The target is the bacterial PTS cellobiose transporter subunit IIA.

Target sequence: MDMEMIVMKLVVSAGNARSTAIEALRAAKNGEFDLAEEQMEDADRTILEAHEIQTEMIQNELNGNKVEVGLLMVHAQDHLMNAMTVMDLCKEMIDILRKNMVS

Starting binder: NDEEMFMLAISVFDYLVDNGMSIDERIKAVKELLKEKEKAADEEEDEEDKEDLKIFVRNLRILIEVLKEQQ

The predicted pose of the binder on its target:
């Protein structure tokens, strides 16, 4: 798998996870907490796929197969960090909504 | 250059995500943009601009393939 394909997969996975987390928050705003939970689980699975790619890259480097780091890979990491931050905030907001709307 | 054309394709994806498009809607939008840019590349007379358009088209094809893997 070449570097451009790897970067594209990381970016797309991050974007999908971020988008799904925001959808989960919207579902919670409408009182649909079972759907929100399902969507957050989907977002978690999607981000896990990106982490598996990163883990393989780290293992290859530890085995002496160095991974070339360029601006494209740095950009992919930015997308992953942004998605993870958004997911964390969505989880907290859903929890707040759940406590306020079902109590 | 090659890096700029790849970043442009990423920006297309970012735009589609920010506008709340589904995976199917994103694939359709990128396919429509691909057709537009293929035509632009065919009609472009400046050799450098033509080559940049061809690189961008290739990157849009990569994006479509990755999006299809998530259907």

Every structure and binding outcome here is predicted by computation; none has been measured.

## Mutant 1

Problem: What is the predicted binding outcome of Leu63→Arg in the starting binder, our running best?

Solution: A large reduction. Leu63, in the binder's third helix, rests against target Met8, and the mutant yields no reliable bound structure. A charged side chain probably suits this nonpolar contact poorly.

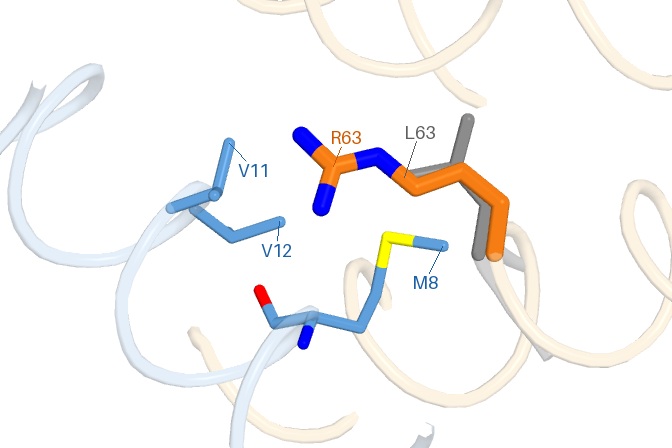
Leu63→Arg, overlaid on the earlier pose, near Met8, Val11 and Val12, with the old side chain gray, the new one orange and target residues blue. These views use one predicted model apiece and draw its polar contacts as dashes; the text counts only contacts that most of the models share.

## Mutant 2

Problem: Would Arg58→Leu be expected to help or hurt the interaction?

Solution: Hurt. Arg58, also in helix 3, forms a salt bridge with target Glu4. Leucine cannot pair with a carboxylate, which may explain why the mutant's placement becomes uncertain.

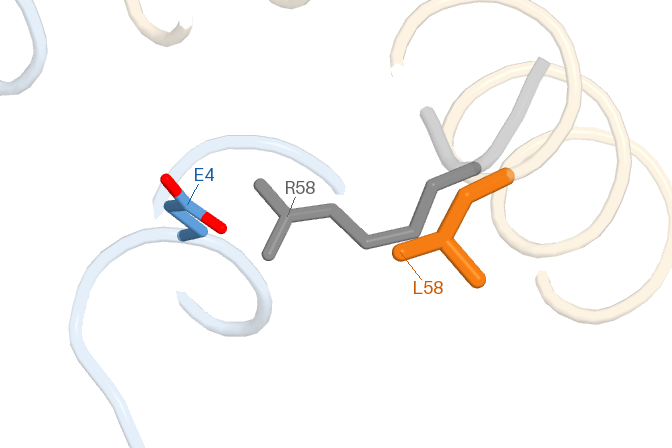
Arg58→Leu beside target Glu4.

## Mutant 3

Problem: Is Phe6→Asn tolerated without loss of predicted affinity?

Solution: No, much is lost. Phe6, in helix 1, lies against target Glu4, Val7, Met8 and Leu72. The mutant cannot be placed with confidence, and small, polar asparagine likely covers this mostly greasy patch badly.

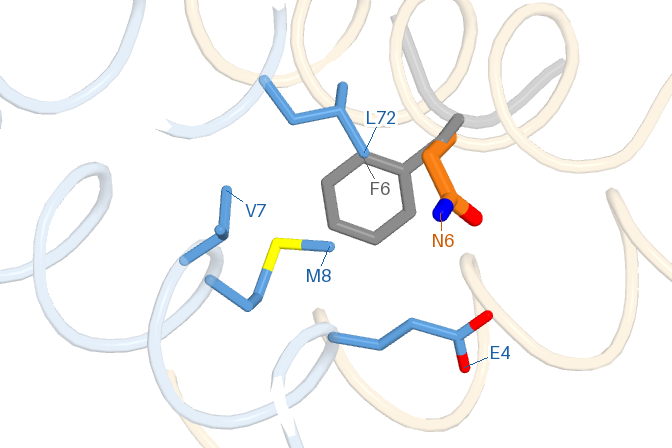
Phe6→Asn with target Glu4, Val7, Met8 and Leu72.

## Mutant 4

Problem: Does Val17→Leu reduce the binder's predicted affinity?

Solution: No, it stays about the same. Val17, in helix 1, touches target Gly15, and the longer leucine also reaches Ser19. Meanwhile binder Asp14 loses its hydrogen bond to target His79, so gain and loss may cancel. Val17 stays.

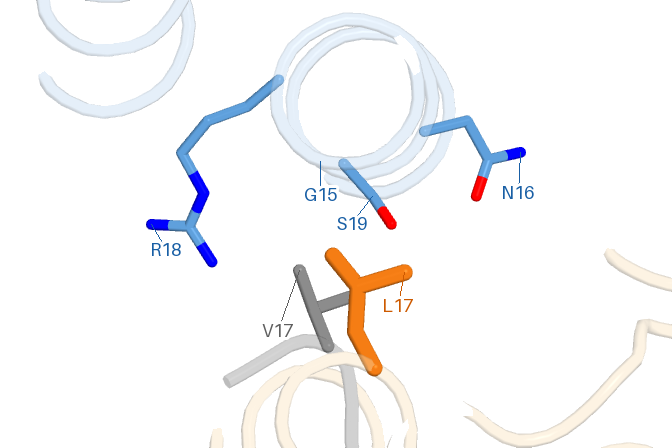
Val17→Leu with target Gly15, Asn16, Arg18 and Ser19.

## Mutant 5

Problem: If the running best acquires Phe6→His, which way does modelled binding move?

Solution: Downward, and no dependable pose emerges. Histidine keeps a ring but makes it polar, probably a poor match for target Val7, Met8 and Leu72.

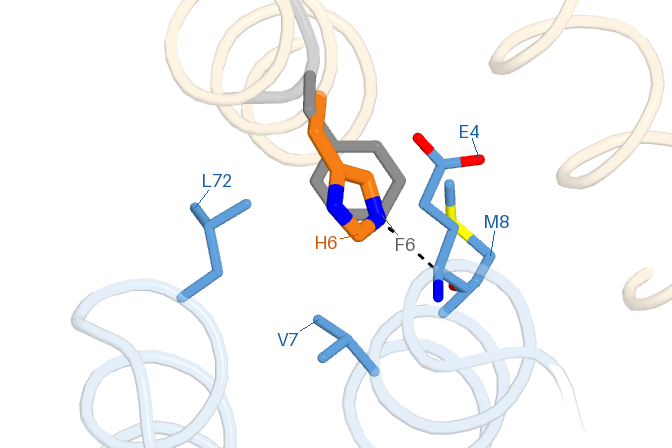
Phe6→His with target Glu4, Val7, Met8 and Leu72.

## Mutant 6

Problem: What is the computed binding outcome of Arg26→Gln?

Solution: A large improvement. Arg26, in helix 2, hydrogen-bonds to target Asn16 and Ser19. Glutamine keeps only the Asn16 bond, while binder Phe13 gains contact with Asn16. The shorter, neutral amide may let this region settle more snugly, though the contacts hardly explain so large a gain. This mutant becomes the running best.

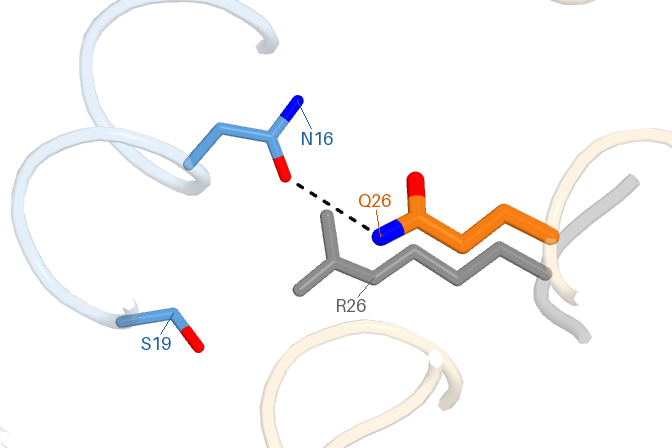
Arg26→Gln with target Asn16 and Ser19.

## Mutant 7

Problem: Is Glu69→Asp predicted to help or hurt?

Solution: Neither, really. Both acids form a salt bridge from helix 3 to target Lys9, whose flexible side chain can presumably accommodate the shorter partner. The running best keeps Glu69.

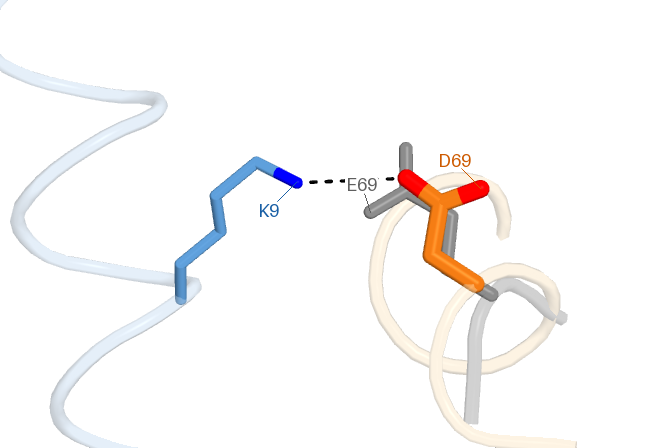
Glu69→Asp beside target Lys9.

## Mutant 8

Problem: Is Ile62→Phe tolerated without loss of modelled affinity?

Solution: No, affinity is lost. From helix 3, Ile62 contacts target Met5 and Met8, whereas phenylalanine holds only Met5. Binder Ile10 picks up Met8 but lets go of target His75, suggesting that the bulky ring disturbs the surrounding fit.

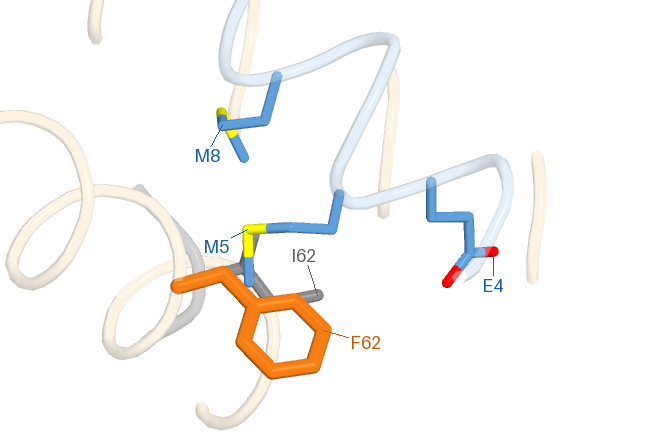
Ile62→Phe with target Glu4, Met5 and Met8.

## Mutant 9

Problem: Does Phe6→Trp reduce predicted affinity?

Solution: Yes, sharply. Tryptophan retains target Glu4, Met8 and Leu72 but loses Val7, and binder Glu3 comes away from Leu72. The double ring is probably too large to seat well here.

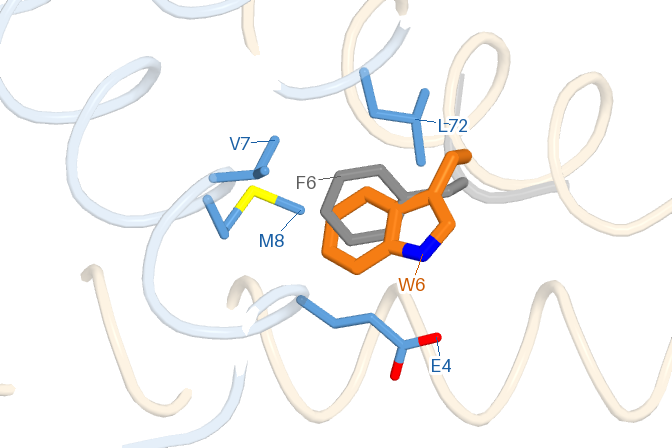
Phe6→Trp with target Glu4, Val7, Met8 and Leu72.

## Mutant 10

Problem: Suppose the running best acquires Leu67→Gln. Where would predicted binding go?

Solution: Downward. Leu67, in helix 3, only grazes target Val12 and Asn16. Glutamine makes no lasting contact, and binder Gln26 loses its hydrogen bond to Asn16. The leucine may matter chiefly by holding nearby binder residues in place.

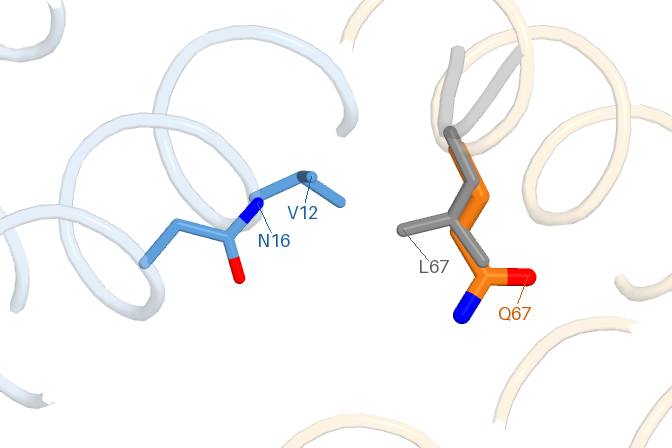
Leu67→Gln with target Val12 and Asn16.

## Mutant 11

Problem: What does Ile23→Leu do to computed binding?

Solution: There is no meaningful shift. These similar nonpolar side chains both just brush target Asn16 from helix 2. Binder Leu67 settles onto target Val12 without evident benefit, and Ile23 stays.

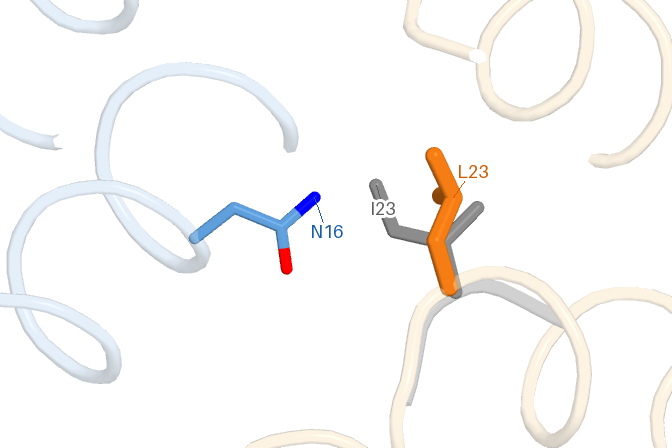
Ile23→Leu beside target Asn16.

## Mutant 12

Problem: Should we expect Asp24→Glu to help or hurt?

Solution: Neither. This helix 2 position has no persistent contact with the target in either form, and the charge is conserved. Asp24 stays.

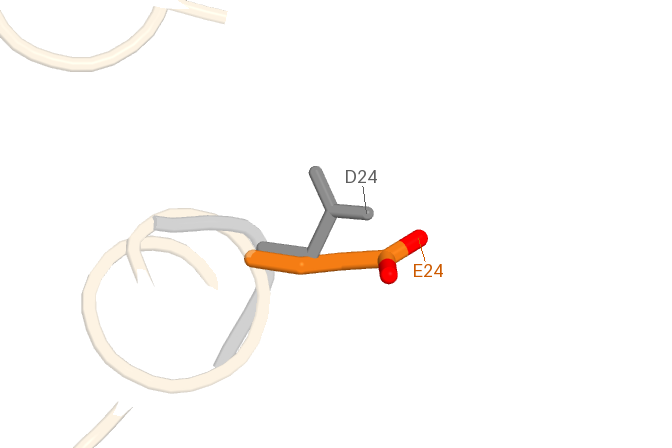
Asp24→Glu, with no target residue near enough to draw.

## Mutant 13

Problem: Is Gln70→Asn tolerated without loss of predicted affinity?

Solution: No, affinity falls. Gln70, at the end of helix 3, hydrogen-bonds to target Ser13 and Asn16. Asparagine loses both bonds and merely skims target Val12, Ser13 and Glu49, so its amide seems to fall short. A new contact between binder Leu67 and Val12 does not compensate.

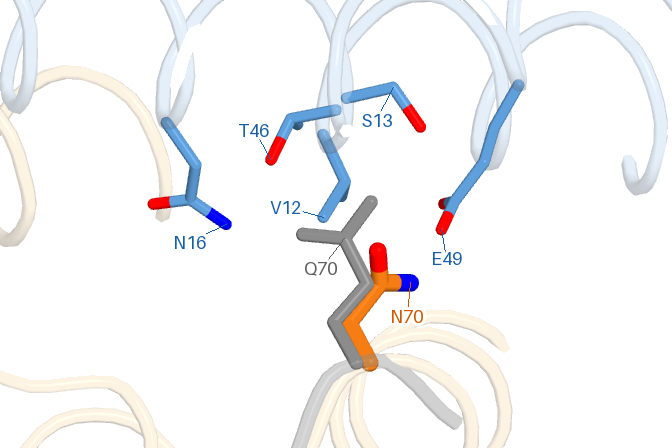
Gln70→Asn with target Val12, Ser13, Asn16, Thr46 and Glu49.

## Mutant 14

Problem: With Gln26 now in place, does Phe6→His reduce modelled affinity?

Solution: Yes, it does again. This time there is a pose to inspect: histidine keeps target Glu4, Val7 and Leu72 but loses Met8, which binder Ile10 now touches. The smaller, polar ring appears to cover the patch less well than phenylalanine.

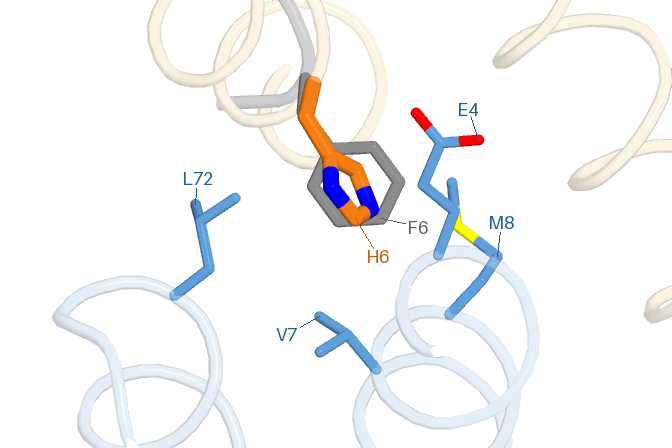
Phe6→His in the Gln26 binder, with target Glu4, Val7, Met8 and Leu72.

## Mutant 15

Problem: If the running best takes on Phe13→Leu, which way is binding expected to move?

Solution: Steeply downward. Phe13, in helix 1, spans target Val11, Val12, Gly15 and Asn16, while leucine reaches only the valines. Glycine's lack of a side chain leaves a hollow that a broad ring probably fills better. Binder Val17 gains contact with Gly15, and Leu67 with Val12, but these do not make up the loss.

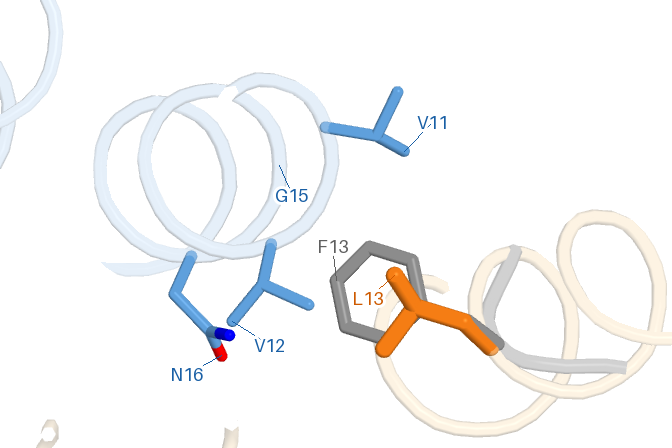
Phe13→Leu with target Val11, Val12, Gly15 and Asn16.

## Mutant 16

Problem: What binding outcome is predicted for Glu65→Ile?

Solution: No real change. Either residue sits in helix 3 at the fringe of target Met5, apparently too far out for a nonpolar side chain to pay off. Binder Glu3 loses contact with target Leu72 at no clear cost. Glu65 stays.

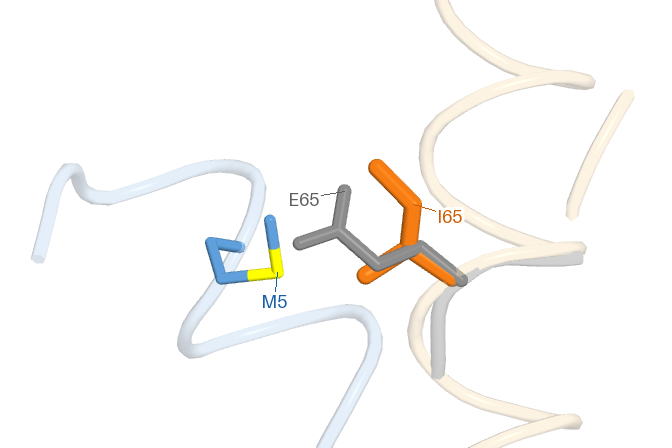
Glu65→Ile beside target Met5.

## Mutant 17

Problem: Would Phe6→Met help or hurt the modelled interaction?

Solution: Help. Methionine touches the same target residues as phenylalanine, namely Glu4, Val7, Met8 and Leu72, so the contacts alone do not explain the gain. It is nonpolar, unlike asparagine and histidine, and slimmer than tryptophan, and its flexibility may allow a closer fit. This mutant becomes the running best.

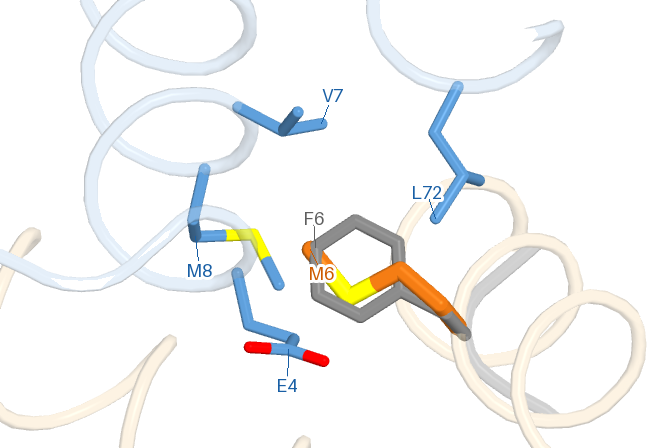
Phe6→Met with target Glu4, Val7, Met8 and Leu72.

## What the target wants

The best design overall carries Phe6→Met + Arg26→Gln. It is predicted to bind far better than the starting binder, with a confidently modelled interface.

Final binder: NDEEMMMLAISVFDYLVDNGMSIDEQIKAVKELLKEKEKAADEEEDEEDKEDLKIFVRNLRILIEVLKEQQ

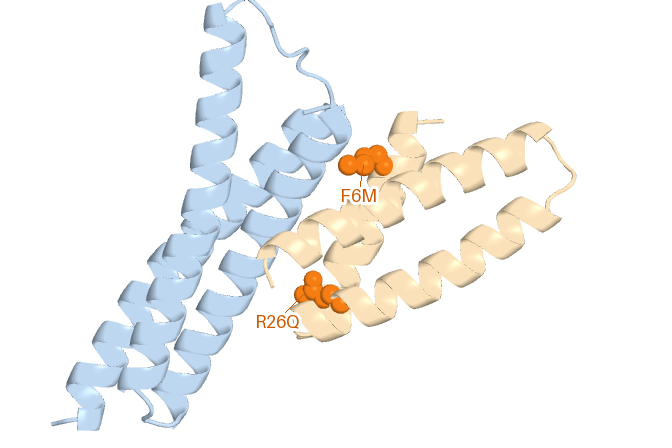
The final complex, with the target pale blue, the binder pale orange and the changed side chains, Met6 and Gln26, as orange spheres.

The predictions favor well-fitted nonpolar side chains over the target's Met5, Val7, Met8, Val11, Val12 and Leu72. Binder position 6 does best with methionine, followed by phenylalanine. Position 13 prefers phenylalanine, which extends across target Gly15 to Asn16. Binder Ile62 and Leu63 cover target Met8, and Leu67 seems to offer support from the edge. Binder Met7, Ile10 and Val66 add packing, though they are untested.

Around this core, the models favor polar groups with the right reach: glutamine at binder position 26 for target Asn16, glutamine at 70 for Ser13 and Asn16, and either acid at 69 for Lys9. Arg58 appears worth keeping, although its starting salt bridge to target Glu4 is not seen in the final interface. Binder Asp14 and Asp18, also untested, pair with target His79 and Arg18.

The predictions argue against polar or charged replacements at binder positions 6, 63 and 67, oversized rings at 6 and 62, and smaller side chains at 13 and 70. The swaps tried at 17, 23, 24 and 65 make little predicted difference.